The target was a pyridoxamine 5'-phosphate oxidase from Nitrososphaerota, possibly just one domain of it. The site lay mostly on its beta strands, with a few loop residues alongside.

Target sequence: MHKVRFLKKQKILHLATIDSKGMPHLVPVWYKYIGKKFYIGTNTKTSKAKNIAKNNKICFCVDAGVWSPIDGMMGTGRAKLIRDNYKVKKIAGQILLRYFKTLKGKSAKQLLDQTNCVIEITPLKVTSWHY

Starting nanobody (VHH): QVQLQESGGGLVQPGGSLRLSCAASGFTFGSLIEYWVRQAPEKGLEWVSTIFVIDGITYYKDSVKGRFTVSRDNAKNTLYLQMNSLKPEDAAQYYCATIAYYRGRFRTYRGQGTQVTVSS

In silico complex, binder last:
Amino acid sequence: MHKVRFLKKQKILHLATIDSKGMPHLVPVWYKYIGKKFYIGTNTKTSKAKNIAKNNKICFCVDAGVWSPIDGMMGTGRAKLIRDNYKVKKIAGQILLRYFKTLKGKSAKQLLDQTNCVIEITPLKVTSWHY
Amino acid sequence: QVQLQESGGGLVQPGGSLRLSCAASGFTFGSLIEYWVRQAPEKGLEWVSTIFVIDGITYYKDSVKGRFTVSRDNAKNTLYLQMNSLKPEDAAQYYCATIAYYRGRFRTYRGQGTQVTVSS
């Protein structure tokens, strides 16, 4: 499997974070894969952002769906929160353009307005499958 | 279909030990995170311990640190909870749970549980 090509093609990353008690939280997110890292736009008030602020260890999975061939990658990583407003809006815009043709629509503008934080994930240990 | 089967519960005196097992099957690709929760009568579910399957990193509830050890045997796809120095407050139904990929989705699965009783 061509890992970089796969990660740049897929649309959903399943992100698992750990709360202050060690309990996992799983959420599907939009992402962009750039420079061997994942970038996710979010808000500092979300559970995933709060969890990462206290424990930066995460797990992730990116998969190609429900039908054969079933391709996927999962791994662990370290997360960092980017909160500089200029960087956040720039990166969030780049992420959103994977899902919208333009940032001019109401939905894209609203998501960008609500985004005040970017999760940067550095993968650590990765495994993949193809069935 | 995904199946989790706990075993190893029973009656033990305070200060005693038990080892719980959780055998997993039916996964398409395996687990991402596995964990133990417990429930005493008329209480909600209480988190006990978590393990990251890929790298083996573990987390414990403060009250069980040093007494409980979570581990897994990757070849057998089995999660363990070694419980030492058991106290009456550890008595509960213990459930294993996993966040695993199955049929195109990550989902949380939980077993039927195994009873741990601590008494004189």

All structures, and every verdict on whether a mutation strengthened, weakened or preserved binding, were computed rather than measured. Each variant was made from, and compared with, the best design so far. Numbering is sequential along each chain, not an antibody scheme.

## Variant 1: F29M/D55H

Binder F29 (CDR1) rested against target I70, W129 and Y131, while D55 (CDR2) made a salt bridge with target K57 and a hydrogen bond to T76. With F29M/D55H, the nanobody was predicted to bind far less strongly. No reliable pose emerged. Losing the aromatic packing, the negative charge or both could have been responsible.

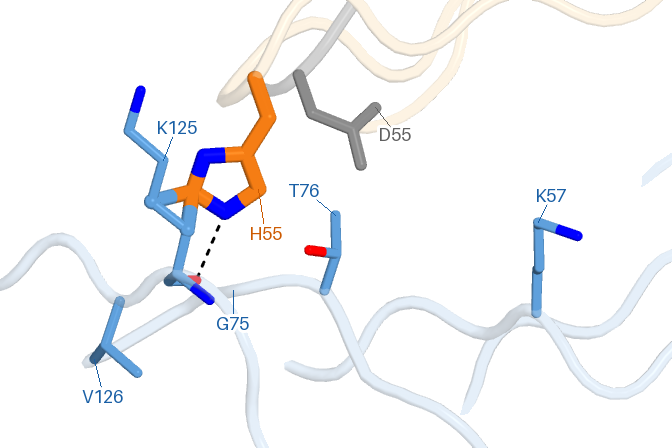
D55H near target K57 and T76, with the old side chain gray, the new one orange and target residues blue. Here and below, any dashes link polar atoms that lie close in one sampled model; only those that persist from model to model count as bonds in the text.

## Variant 2: L32Y/F106D

Binder L32 (CDR1) touched target C59 and M74, and F106 (CDR3) covered target H14, L26, C61 and M74. The L32Y/F106D variant's predicted grip was far looser, and it could not be placed with confidence. Both mutations brought polar groups to a largely hydrophobic patch, so either may have hurt.

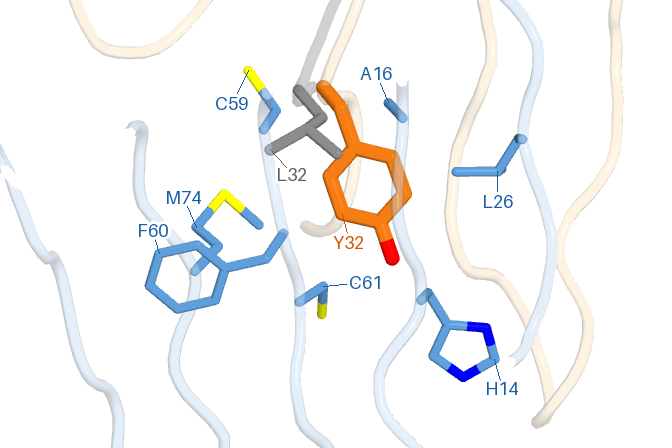
L32Y near target C59, C61 and M74.

## Variant 3: I54L/Y101R

Binder I54 (CDR2) lay across target M74, G75, T76, K125 and T127. Binder Y101 (CDR3) hydrogen-bonded to target D63 and the G65 backbone. I54L/Y101R improved predicted binding, and both mutations were carried forward. The leucine kept target M74, G75 and T127, while the arginine formed a salt bridge with D63 and retained the backbone bond. Charge pairing may have helped, but neither mutation was isolated here.

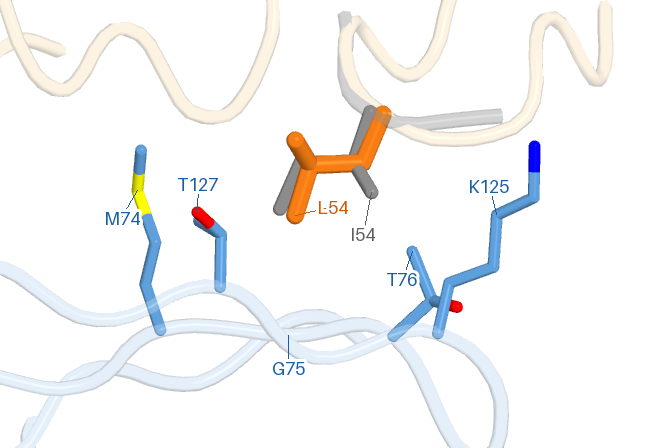
I54L near target M74, G75 and T127.

## Variant 4: G104N

Binder G104 (CDR3) only grazed target D63 and G65. With G104N, the nanobody was expected to bind about as strongly. The asparagine reached target V66, apparently to little benefit, and glycine stayed.

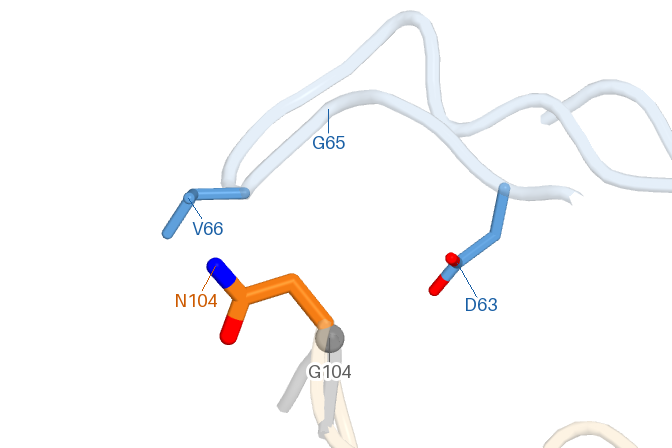
G104N near target D63, G65 and V66.

## Variant 5: I33G/D55S

Binder I33 (CDR1) sat against target P24 and C59, while binder D55 now touched target K125 and hydrogen-bonded to T76. The modelled grip of I33G/D55S was far looser, with no dependable pose. Glycine removed a hydrophobic side chain and serine a charge, but their effects could not be separated.

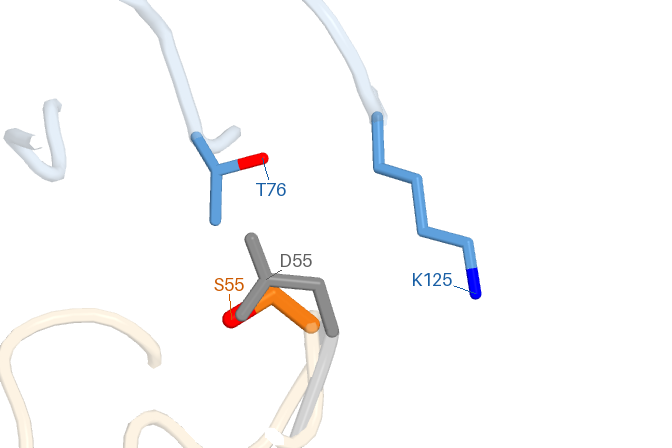
D55S near target T76 and K125, with the variant laid onto the earlier design's pose.

## Variant 6: L32W

Binder L32 still contacted target C59 and M74. L32W severely impaired predicted binding and left the pose uncertain. The indole was probably too bulky for this spot, which would also fit the earlier variant containing tyrosine here.

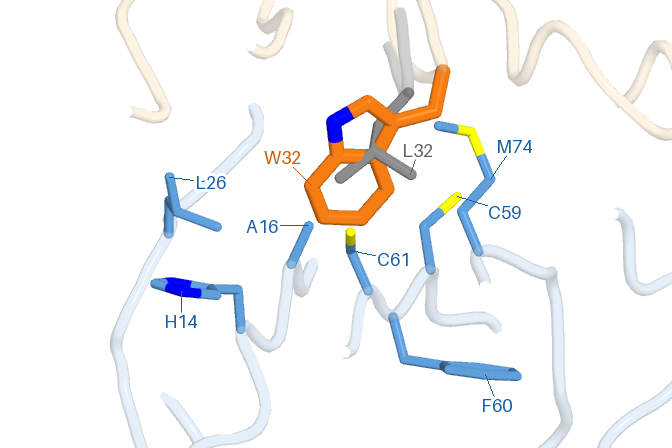
L32W near target C59, F60 and M74.

## Variant 7: I99D

Binder I99 (CDR3) leaned on target P24. With I99D, the nanobody was predicted to bind far more weakly. There was no trustworthy pose to inspect, but burying a carboxylate against a nonpolar proline would likely cost hydration without supplying a charged partner.

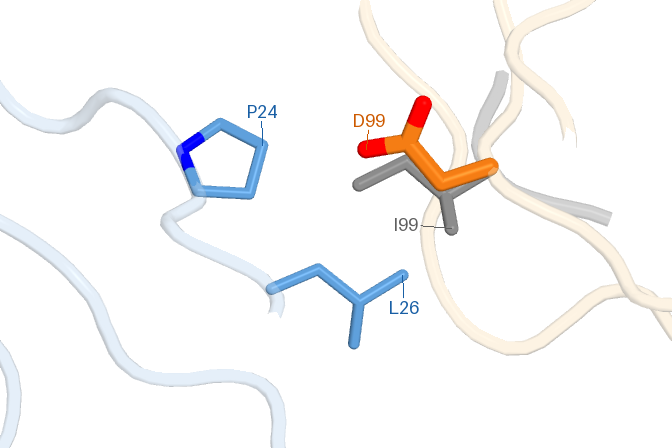
I99D near target P24 and L26.

## Variant 8: I99M

I99M replaced the same isoleucine next to target P24. The computed grip was far tighter, and this became the best design so far. Methionine reached target P24, H25 and L26. Binder L32 also gained target F60 and C61, although binder W47 and D55 each lost a hydrogen bond. A longer, flexible, nonpolar chain probably followed this surface better than branched isoleucine or charged aspartate.

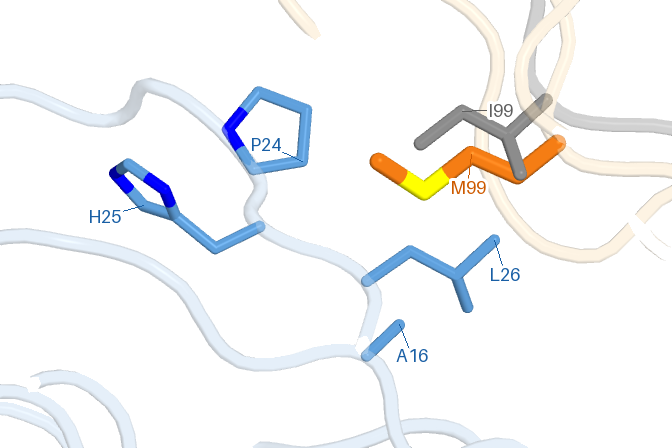
I99M near target P24, H25 and L26.

## Variant 9: L54I/T108S

Binder L54 touched target M74, G75 and T127, while T108 (CDR3) just brushed target L26. L54I/T108S sharply reduced predicted binding. The isoleucine traded target T127 for T76 and K125, the serine made no stable contact, and binder R101 lost a hydrogen bond to the target's A64 backbone. These modest shifts did not readily explain so large a drop.

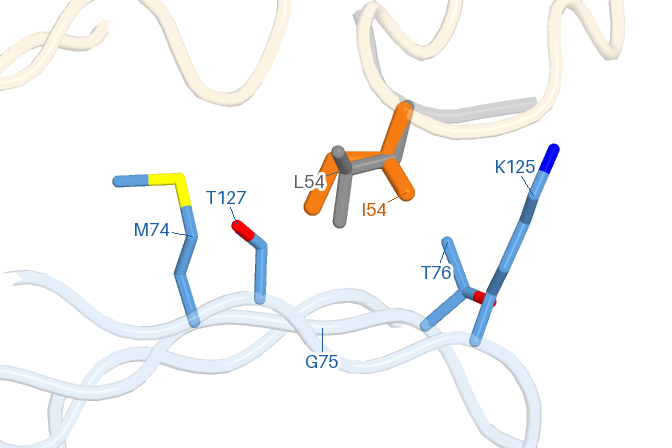
L54I near target T76, K125 and T127.

## Variant 10: R101S

Binder R101 had a salt bridge with target D63 and hydrogen bonds to the A64 and G65 backbones. With R101S, the nanobody was predicted to bind more strongly, and the mutation was kept. Serine hydrogen-bonded to target D63 and touched W129. Binder R103 gained a hydrogen bond to the target's V66 backbone, and binder G104 paired backbone to backbone with target G65. The smaller residue probably let CDR3 settle against this loop, outweighing the lost salt bridge.

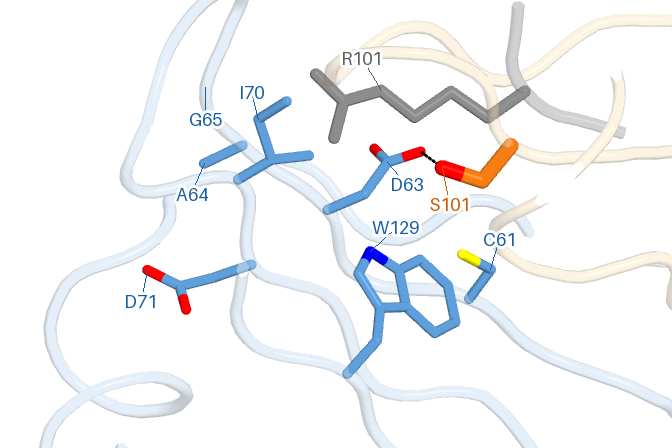
R101S near target D63, G65 and W129.

## Variant 11: L54I

L54I came alone this time, replacing the leucine over target M74, G75 and T127. The predicted grip was essentially no tighter or looser, so leucine stayed. Isoleucine again swapped target T127 for T76 and K125. This pointed to T108S as the problem in variant 9, though binder position 101 had changed in between.

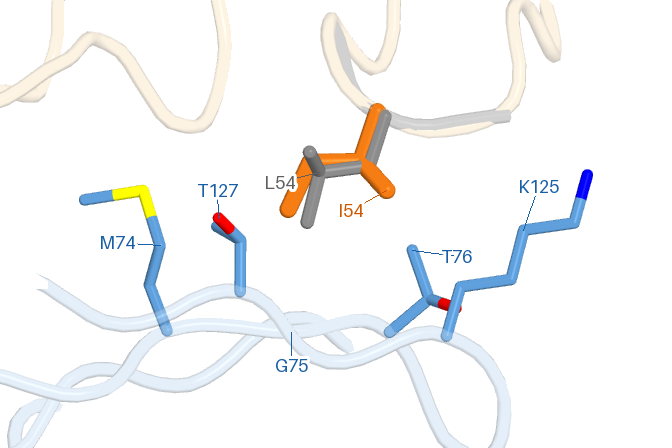
L54I near target M74, G75 and T76.

## Variant 12: I33W

Binder I33 was still in contact with target P24 and C59. I33W greatly weakened modelled binding. Tryptophan kept both and added target A16, T17 and I18, but binder T50 lost its hydrogen bond to the target's G22 backbone and its contact with P24. The ring seemed to gain its contacts at a neighbor's expense.

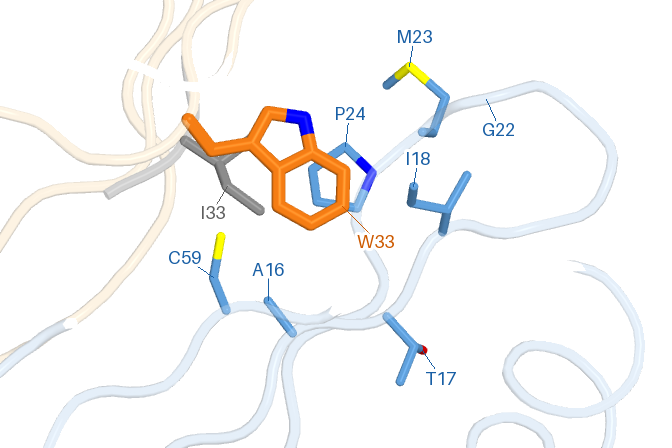
I33W near target A16, I18, P24 and C59.

## Variant 13: D55Y

Binder D55 lay against target T76 and K125. With D55Y, the nanobody was expected to bind far less strongly. Tyrosine kept those contacts and hydrogen-bonded to the K125 backbone, but binder Y59 lost target I18 and G22. Added bulk, or the loss of a negative charge near target lysines, may have outweighed the new bond.

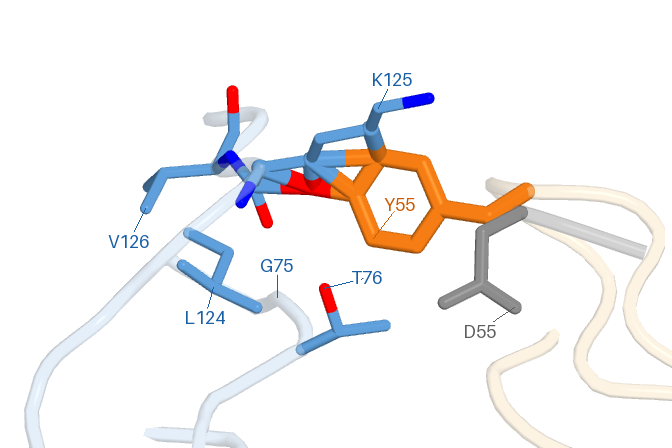
D55Y near target T76 and K125.

## Variant 14: L32I

Binder L32 now touched target C59, F60 and M74. The L32I variant's computed grip was about the same, and leucine was retained. Isoleucine met the same residues, suggesting that a similarly sized aliphatic chain fitted where a large ring had not.

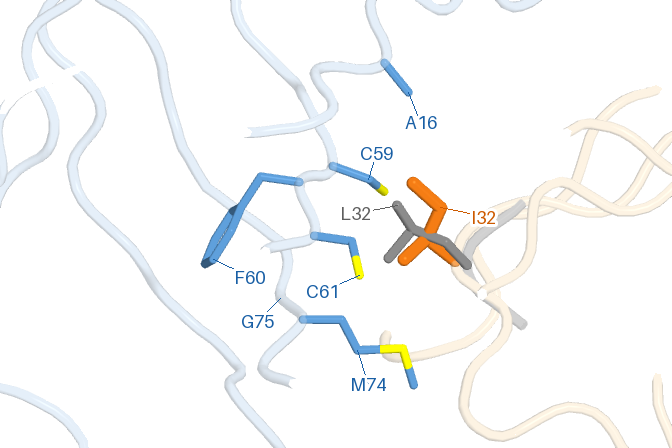
L32I near target C59, F60 and M74.

## Variant 15: L54W

Binder L54 remained on target M74, G75 and T127. L54W impaired predicted binding. Tryptophan spread onto target T76, K125 and V126 as well, while binder D55 lost its contacts with T76 and K125. The ring probably crowded the aspartate out.

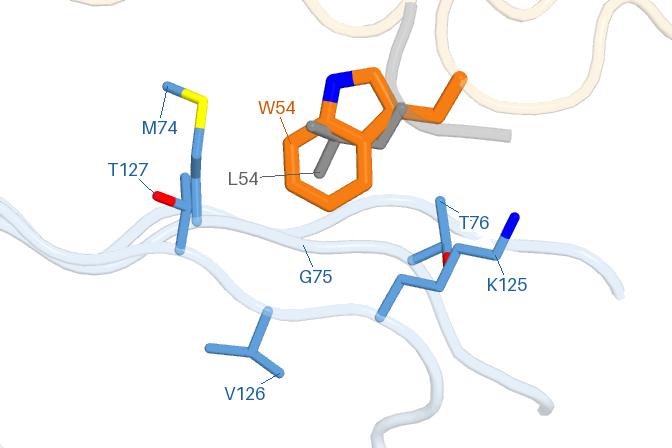
L54W near target M74, T76 and K125.

## Variant 16: D55S/R103G

Binder D55 touched target T76 and K125. Binder R103 (CDR3) lay along target V66, W67 and I70, hydrogen-bonding to the V66 backbone. The predicted grip of D55S/R103G was far looser. Serine only skimmed target K125, glycine hardly reached target V66, and binder S101 lost its bond to target D63. Either truncation could have driven the loss.

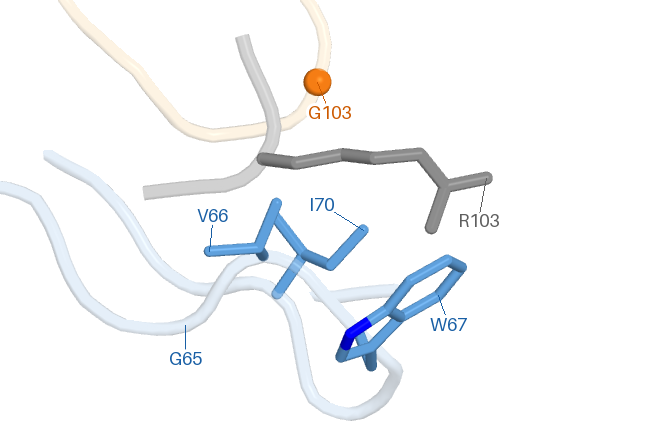
R103G near target V66, W67 and I70.

## Variant 17: T50W

Binder T50 (CDR2) hydrogen-bonded to the target's G22 backbone and touched P24. With T50W, the nanobody was predicted to bind much more weakly. Tryptophan preserved both interactions and reached target I18, but binder F52 lost that same residue and binder I57 lost target K57. Its bulk likely disturbed the rest of CDR2.

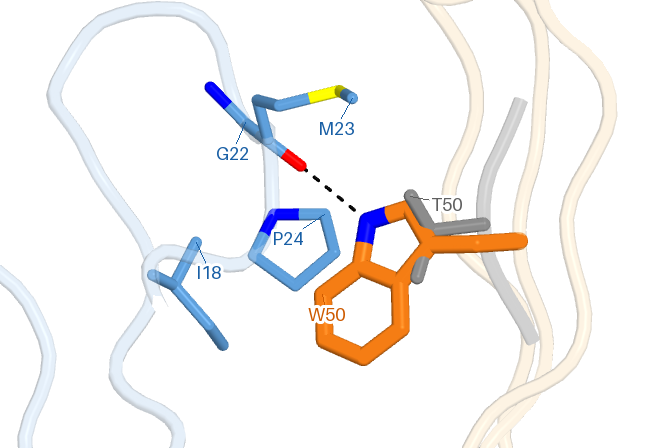
T50W near target I18, G22 and P24.

## Variant 18: T50D/F52L

Binder T50 engaged target G22 and P24, while F52 (CDR2) spanned target I18, K57 and C59. T50D/F52L lowered predicted binding. Aspartate kept only target P24, and leucine only C59. A charged aspartate cannot donate threonine's hydrogen bond and leucine covers less surface than phenylalanine, so both may have contributed.

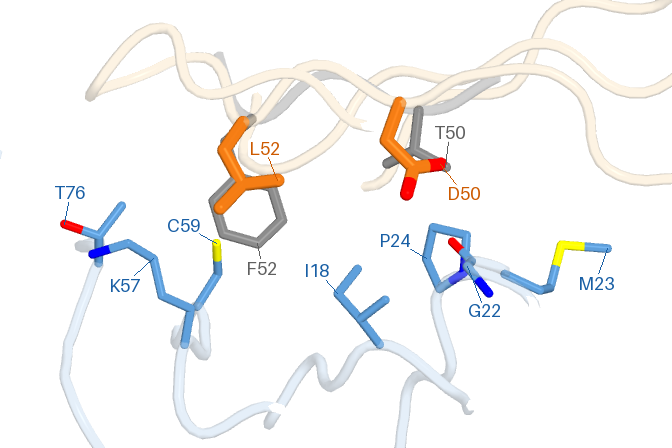
T50D and F52L near target I18, G22, P24 and C59.

## The final design

The best design overall was variant 10, carrying I54L/I99M/Y101S relative to the start. It was predicted to bind far better than the starting nanobody, with a confidently modelled interface.

Final sequence: QVQLQESGGGLVQPGGSLRLSCAASGFTFGSLIEYWVRQAPEKGLEWVSTIFVLDGITYYKDSVKGRFTVSRDNAKNTLYLQMNSLKPEDAAQYYCATMASYRGRFRTYRGQGTQVTVSS

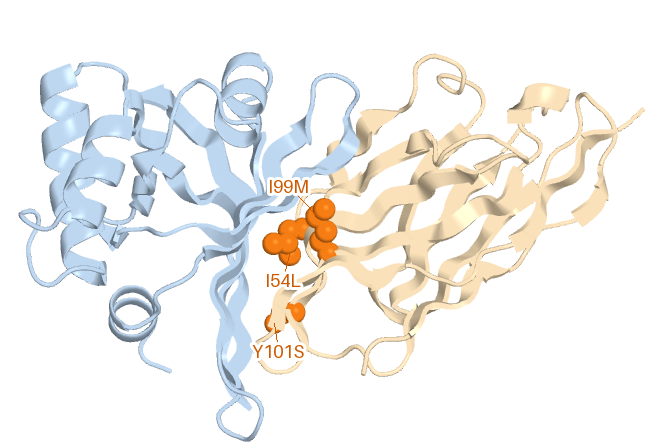
The final complex, with the target pale blue, the binder pale orange and side chains that differ from the start as orange spheres.

The predictions favored closely fitted nonpolar side chains over the target's strands: methionine at binder position 99 against target P24 and L26, leucine or isoleucine at binder 32 and 54, and isoleucine at 33. Binder F29, F52 and F106 supplied aromatic packing, though none was mutated alone.

Around that core, they favored threonine at binder 50 for the target's G22 backbone, aspartate at 55 beside target K125, and a small serine at 101 for target D63, with binder R103 and G104 holding the adjoining target loop. They argued against aspartate at binder 99, tyrosine at 55, and tryptophan at 32, 33, 50 or 54, even where the larger ring touched more of the target.